Mutating a minibinder against a TIGR04076 family protein

The target was a TIGR04076 family protein: MAKRHPLKITVIKKLSSKEVYGHSLPEVSETMAAYCDRLEAGQEFRVDESGAMPAGFCTWAWHDIYPVVTTLRFGGDFPWMKKEGAAISCCSDGVRPVFFRIERAG

The starting minibinder was: MIVRLKKGDVEVEVELPDDIDEENDIIDPEMVDDEEYGIFLVLFAVLKDGYAYDYSYIYDKKTGELYLFASRRIPARFKR

In silico complex, binder last:
């Protein structure tokens, strides 16, 4: 049976739409907060060997990164990553994106 | 292939592609409760043939409807 690895997910960056596009987006509701309000830069999450979404993580971002989480947890790597056991990913929010470093921790 | 998952009182049945080899491929299912939107996310990562496939479904708790939300694959390498 292949070893399953626990992981660490670090929120490495949050961007506003103004930062991404260089200007405000007129299509976005004026009541929308400038940044994602679910996650904070520097926040860390642990994923144990079972692979369950850690408490307090964003469910939509979890959907976005799930195949990456599974690949790393089962010992896989990605051809575009120099460092084994590591991935850089992001949520699919085109308005207020959040970026993650995902690493095997064991 | 048919995969069944249960979370609380809800059971879902999902048909995944039939080219998955249950003996040699890895199927990693998870059912995540998103109370804010009244749904379950039903996630499948399938590791096969140098790829990680993603088959993601939404189960709408109000209507009981299950529908495919996203399907994709990414390259993945395994040394062993």
């Amino acid at each position: 049976m292949a070893k399953r690895h626990p992981l660490k997910i670090t929120v490495i960056k949050k961007l506003s739409s103004k930062e991404v596009y260089g200007h405000s987006l007129p299509e976005v509701s004026e009541t929308m907060a400038a940044y994602c309000d679910r996650l904070e830069a520097g926040q860390e999450f642990r994923v144990d060997e079972s692979g369950a979404m850690p408490a307090g993580f964003c469910t939509w971002a979890w959907h976005d990164i799930y195949p990456v989480v599974t690949t790393l947890r089962f010992g896989g790597d990605f051809p575009w990553m120099k460092k084994e056991g590591a991935a850089i990913s992001c949520c699919s929010d085109g308005v207020r994106p959040v970026f993650f470093r995902i690493e095997r921790a064991g | 292939m048919i995969v069944r998952l249960k979370k609380g009182d809800v059971e879902v049945e999902v048909e995944l592609p039939d080219d998955i080899d249950e003996e040699n491929d890895i199927i990693d299912p998870e059912m995540v409760d998103d109370e804010e939107y009244g749904i379950f996310l039903v996630l499948f990562a399938v590791l096969k043939d140098g790829y990680a496939y993603d088959y993601s479904y939404i189960y709408d708790k109000k209507t009981g409807e299950l529908y495919l939300f996203a399907s994709r694959r990414i390259p993945a390498r395994f040394k062993r």

However believable they seem, all structures and binding effects here were computed rather than measured.

The first mutant changed the binder's alanine 45 to valine and was predicted to diminish binding. On its strand, alanine lay against the target's helical Tyr66 and Thr70, and valine also reached Pro67. However, binder Asp28 lost its backbone hydrogen bond to target Tyr66, and binder Leu47 left target Thr71, so the branched side chain may have unsettled its neighbours in this setting. The starting design remained the running best.

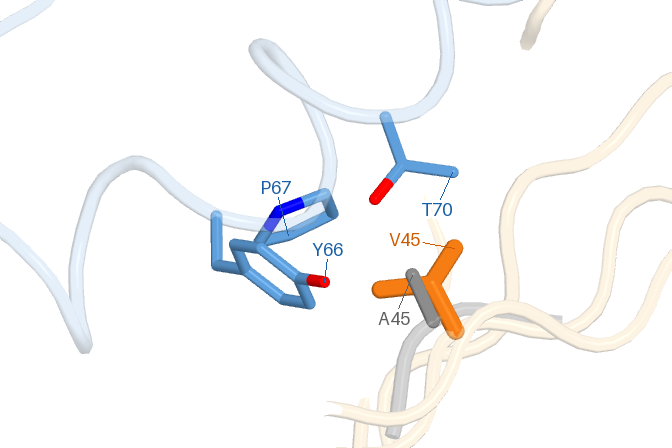
Alanine 45 to valine, with the old side chain in gray, the new one in orange, and target Tyr66, Pro67 and Thr70 in blue. In every panel, a dashed line is a polar contact in that particular model; a bond that most other predictions lack is treated as absent in the text.

Changing tyrosine 37 to tryptophan was expected to hurt. This loop residue kept its contact with target Trp60 and added Arg38, but binder Phe69 came away from Trp60. The larger ring perhaps gained its reach at the expense of existing packing.

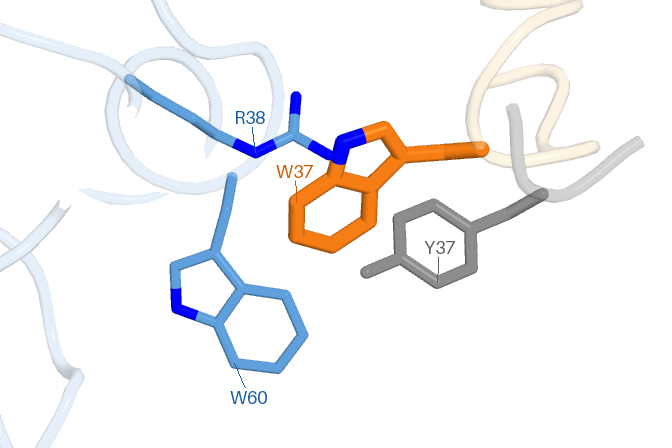
Tyrosine 37 to tryptophan, beside target Arg38 and Trp60.

With glutamate 30 to methionine and aspartate 34 to glycine, predicted affinity decreased sharply. Methionine could not reproduce glutamate's hydrogen bonds to target Trp62 and the Met53 backbone. Farther along the strand, glycine gave up aspartate's hydrogen bond and packing with target Thr59. Either loss could have been responsible.

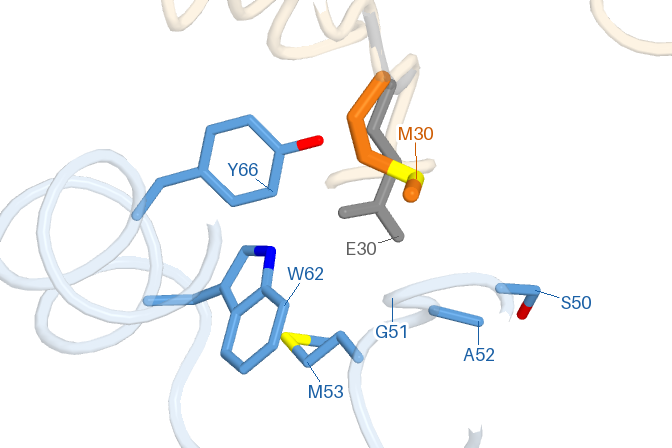
Glutamate 30 to methionine, near target Ala52, Met53, Trp62 and Tyr66.

Pairing glutamate 30 to glutamine with phenylalanine 69 to tyrosine was predicted to boost binding. Glutamine kept glutamate's hydrogen bonds and also bonded to the backbone of target Gly51, plausibly because an amide can donate to a carbonyl where a carboxylate cannot. Tyrosine rested against target Trp60 and His63, as phenylalanine had. Both mutations entered the running best, their separate contributions unresolved.

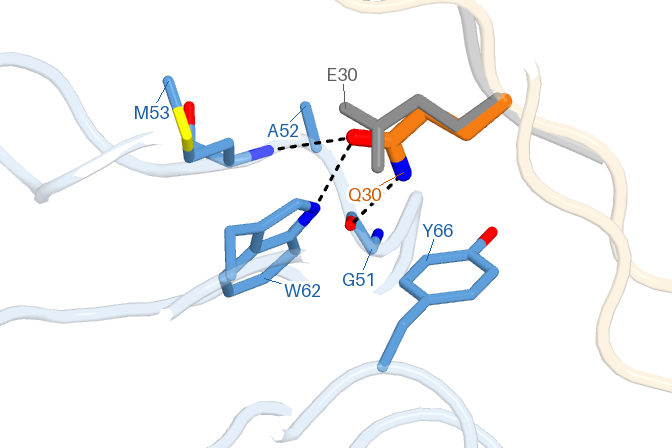
Glutamate 30 to glutamine, with target Gly51, Met53 and Trp62.

Valine 32 to threonine, together with alanine 45 to phenylalanine, was expected to hurt considerably. Threonine preserved the contact with target Met53. Phenylalanine left target Tyr66 and extended across Thr70, Thr71 and Phe74, while binder Asp28 lost its hydrogen bonds to Tyr66 and Thr70. Crowding by the ring seemed a likely cause, although neither mutation was tested alone.

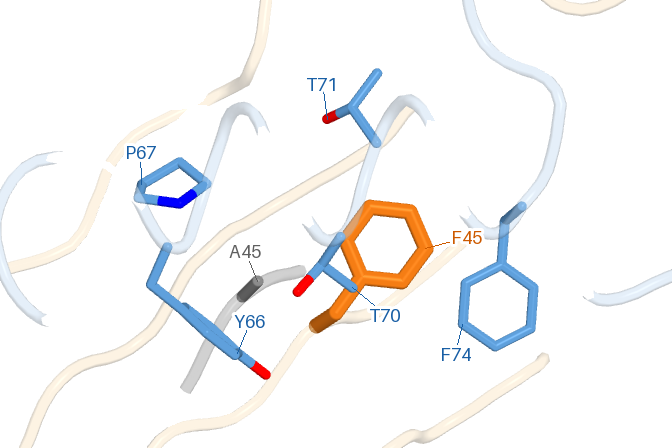
Alanine 45 to phenylalanine, alongside target Tyr66, Thr70, Thr71 and Phe74.

Mutating aspartate 54 to tyrosine greatly decreased predicted affinity. Aspartate had touched only target Pro67, whereas tyrosine also met His63 and Tyr66 and hydrogen bonded to His63. Elsewhere, though, binder Gln30 lost its contact with target Ala52 and its bond to the Met53 backbone, and binder Leu41 replaced Leu43 against target His63. In these surroundings, accommodating the ring apparently cost more than it returned.

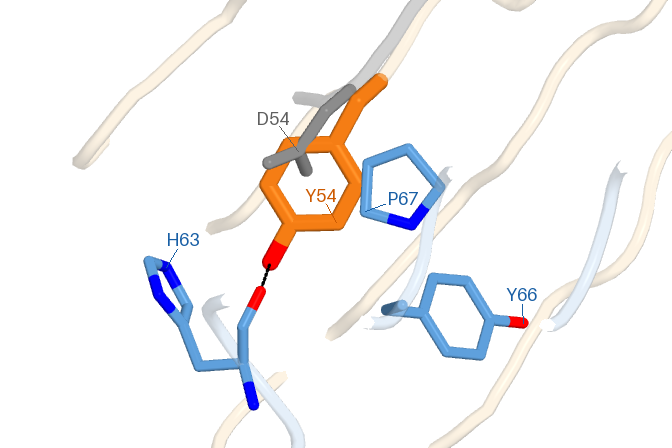
Aspartate 54 to tyrosine, facing target His63, Tyr66 and Pro67.

Glutamine 30 to asparagine plus isoleucine 74 to valine was predicted to diminish binding severely. Both mutations shortened a side chain: glutamine had reached target Gly51, Met53 and Trp62, and isoleucine had lain against target Pro67 and Phe78. The mutant could not be placed reliably on the target, so no new contacts were available to explain the result.

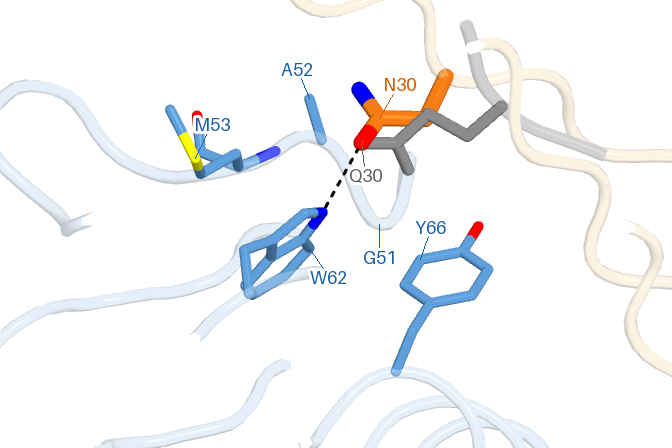
Glutamine 30 to asparagine, shown with target Gly51, Met53 and Trp62.

The next mutant combined glutamine 30 to lysine with leucine 41 to glutamine, and predicted affinity decreased. Lysine traded the amide's hydrogen bonds for bonding to the target's Ser50 backbone and brought a positive charge near Arg73, which probably repelled it. Binder Gln41 bonded to the backbone of target Thr59 but lacked leucine's contact with Trp60.

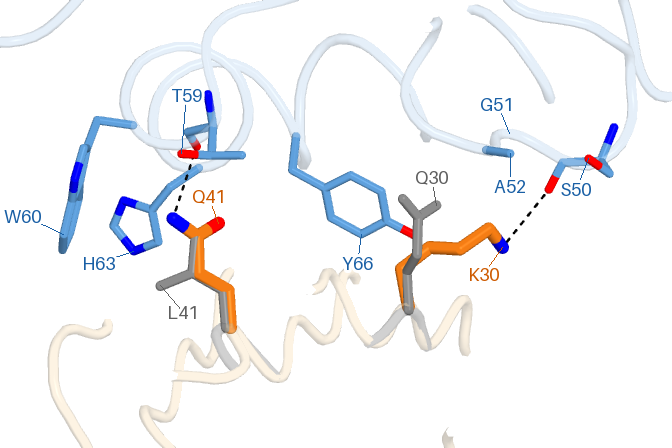
Glutamine 30 to lysine and leucine 41 to glutamine, among target Ser50, Gly51, Thr59 and Trp60.

Alanine 45 to valine with proline 75 to phenylalanine was expected to hurt badly. Valine again added target Pro67 while binder Leu47 lost target Thr71. Proline had nestled against target Pro79 and Trp80, but phenylalanine kept only Pro79. Proline often stacks well on aromatic rings, so losing that pairing may have added to the cost.

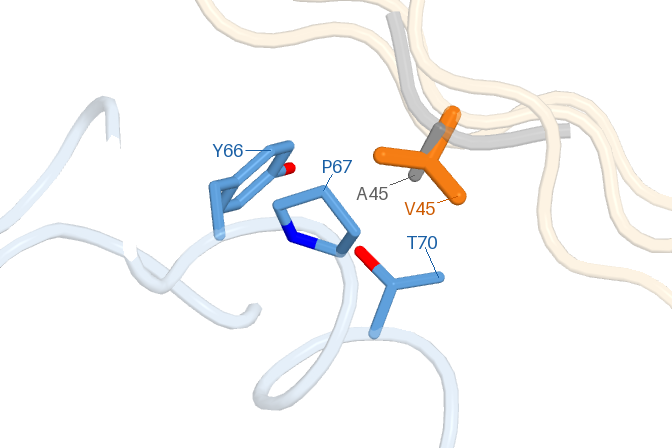
Alanine 45 to valine, next to target Tyr66, Pro67 and Thr70.

On changing leucine 41 to phenylalanine, predicted affinity increased. Leucine had covered target Thr59 and Trp60, and the ring extended that coverage to His63, while binder Val32 picked up Thr59. An aromatic face probably suited this tryptophan and histidine patch well enough to outweigh the hydrogen bonds to His63 that binder Ser56 and Arg72 lost. Phe41 joined the running best.

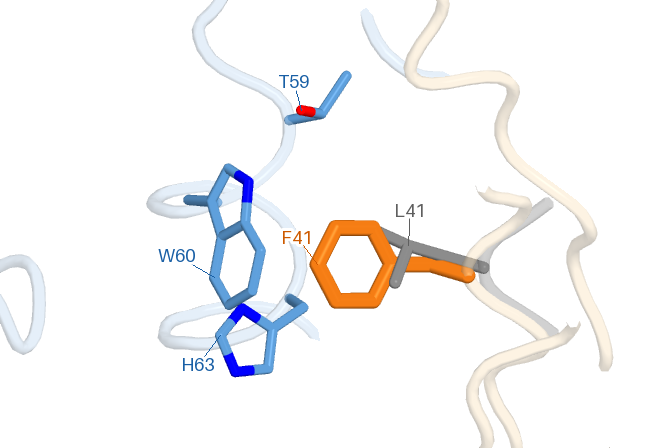
Leucine 41 to phenylalanine, with target Thr59, Trp60 and His63.

Alanine 45 to valine and aspartate 54 to tyrosine were then made together, and were expected to help. Valine added target Pro67, and tyrosine spread from Pro67 onto Tyr66 and His63, bonding to the His63 backbone. Binder Ser56 regained its hydrogen bond to His63, and this time binder Asp28 and Gln30 kept their bonds. Both mutations were carried forward, although each had been predicted to hurt alone. They may have fitted better as a pair, or Phe41 may have changed their surroundings; the comparison could not separate these explanations.

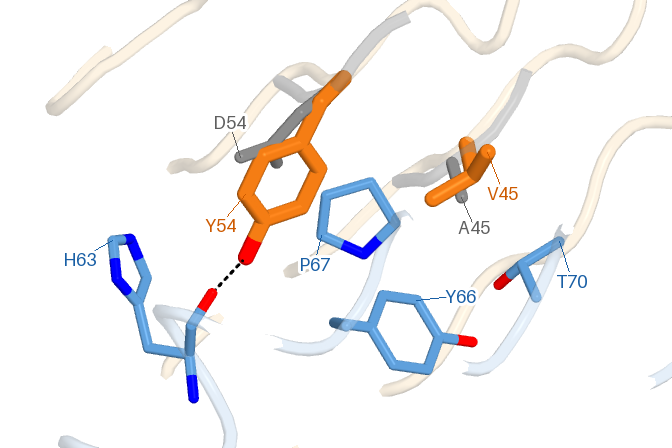
Alanine 45 to valine and aspartate 54 to tyrosine, along target His63, Tyr66, Pro67 and Thr70.

Returning glutamine 30 to glutamate was predicted to diminish binding. The bonds to target Met53 and Trp62 survived, but the bond to Gly51 disappeared, as did binder Asp28's backbone bond to target Tyr66. This mutant isolated position 30 and supported the idea that the amide's ability to donate a hydrogen bond mattered.

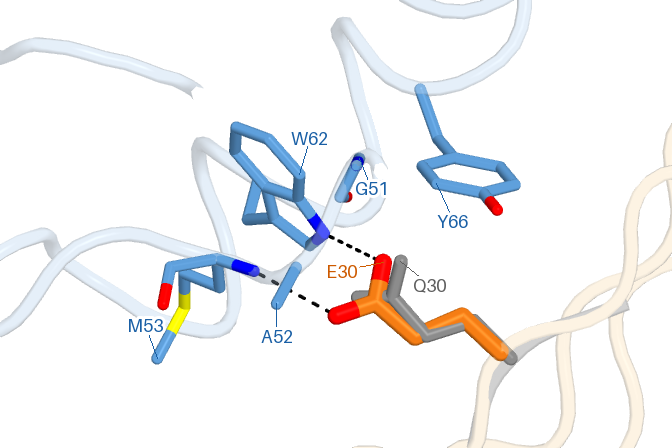
Glutamine 30 to glutamate, near target Gly51, Met53, Trp62 and Tyr66.

Leucine 47 to valine, combined with serine 56 to asparagine, brought a large decrease in predicted affinity. Leucine had spanned target Thr70 and Phe74, whereas the shorter valine made no lasting contact. Asparagine still bonded to target His63 but lost serine's packing there. Reduced packing at either site could have explained the drop.

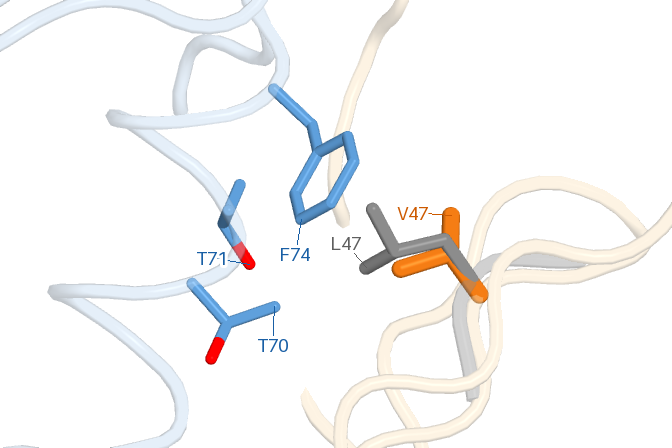
Leucine 47 to valine, opposite target Thr70, Thr71 and Phe74.

Switching aspartate 28 to tyrosine was expected to hurt substantially. The ring still lay against target Thr70 and Phe74, but the salt bridge to Arg73 and the side-chain hydrogen bonds to Tyr66 and Thr70 were gone. Binder Ile26 and Leu47 also lost packing. The small carboxylate appeared to anchor a polar network that bulk could not replace.

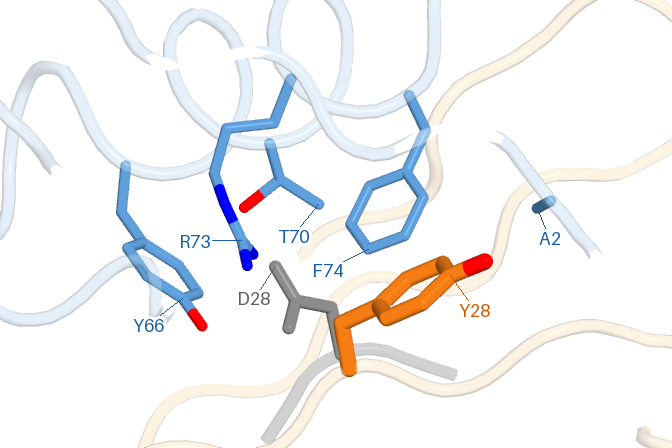
Aspartate 28 to tyrosine, beside target Tyr66, Thr70, Arg73 and Phe74.

With glutamine 30 to methionine and lysine 79 to methionine, predicted affinity decreased. Binder Met30 touched target Gly51, Ala52 and Tyr66 without glutamine's hydrogen bonds, while Met79, in the binder's tail, lost the salt bridge to target Glu84 and found no stable partner. Both mutations removed polar interactions, so neither could be blamed alone.

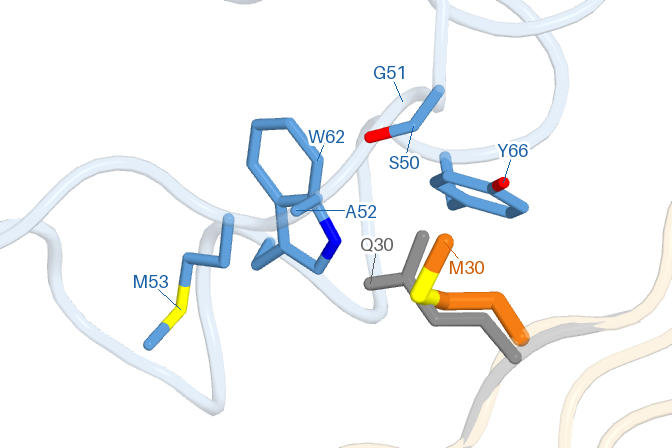
Glutamine 30 to methionine, with target Gly51, Ala52 and Tyr66.

A mutant carrying valine 32 to tyrosine and tyrosine 37 to methionine was predicted to diminish binding. Binder Tyr32 kept valine's contacts, reached target Trp62 and bonded to the backbones of Thr59 and His63. Yet binder Met37 only grazed target Trp60, and binder Asp34 lost its hydrogen bond to that residue. A looser hold on Trp60 may have outweighed the gains.

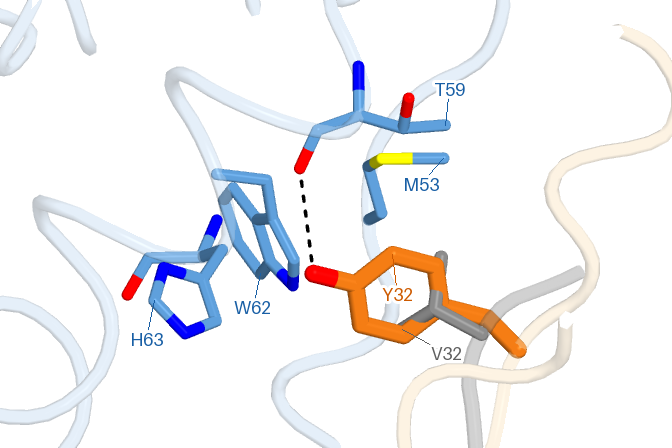
Valine 32 to tyrosine, among target Met53, Thr59, Trp62 and His63.

Changing the binder's alanine 52 to glycine sharply decreased predicted affinity. Alanine had merely brushed target Pro67 and Thr71, so losing its own contacts hardly explained the effect. Glycine tends to destabilize strands and may have loosened the sheet, consistent with binder Val45, Leu47 and Arg72 losing their respective contacts with target Pro67, Thr70 and Asp64.

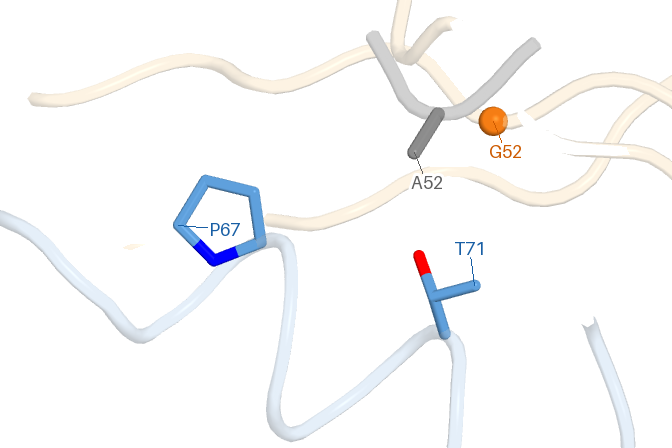
Binder alanine 52 to glycine, near target Pro67 and Thr71.

The best design overall carried Gln30, Phe41, Val45, Tyr54 and Tyr69. Its interface was modelled with confidence, and it was predicted to bind far better than the starting design.

Its sequence was: MIVRLKKGDVEVEVELPDDIDEENDIIDPQMVDDEEYGIFFVLFVVLKDGYAYYYSYIYDKKTGELYLYASRRIPARFKR

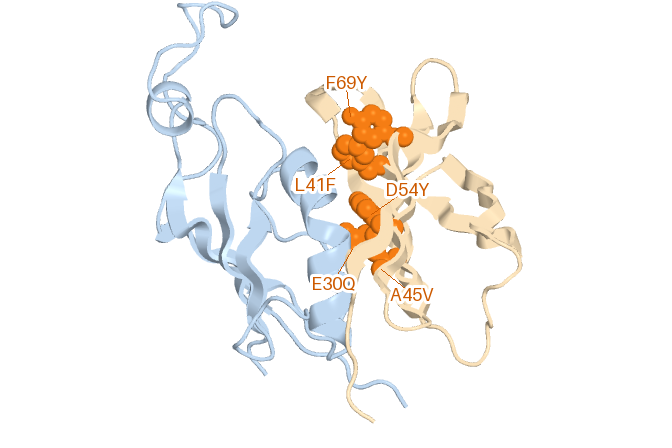
The whole final complex, with the target in pale blue, the binder in pale orange, and side chains that differ from the start as orange spheres.

For this target, the predictions favored a binder with well-matched polar side chains along one strand: aspartate at 28 for target Tyr66, Thr70 and Arg73, and glutamine at 30 for target Gly51, Met53 and Trp62. Against the target helix, they favored phenylalanine at 41 over Trp60 and His63 and, with that in place, valine at 45 paired with tyrosine at 54 around Tyr66 and Pro67. Binder Tyr37 and Ala52 were best left alone. The case for binder Asp34, Leu47, Ser56, Tyr69, Ile74, Pro75 and Lys79 was less certain, because those positions changed only alongside others.

The predictions disfavored charged or nonpolar replacements at 30, tyrosine at 28, tryptophan at 37, glycine in the strands and probably a large ring at 45. Added bulk tended to be favored only where the hydrogen bonds of binder Asp28 and Gln30 survived it.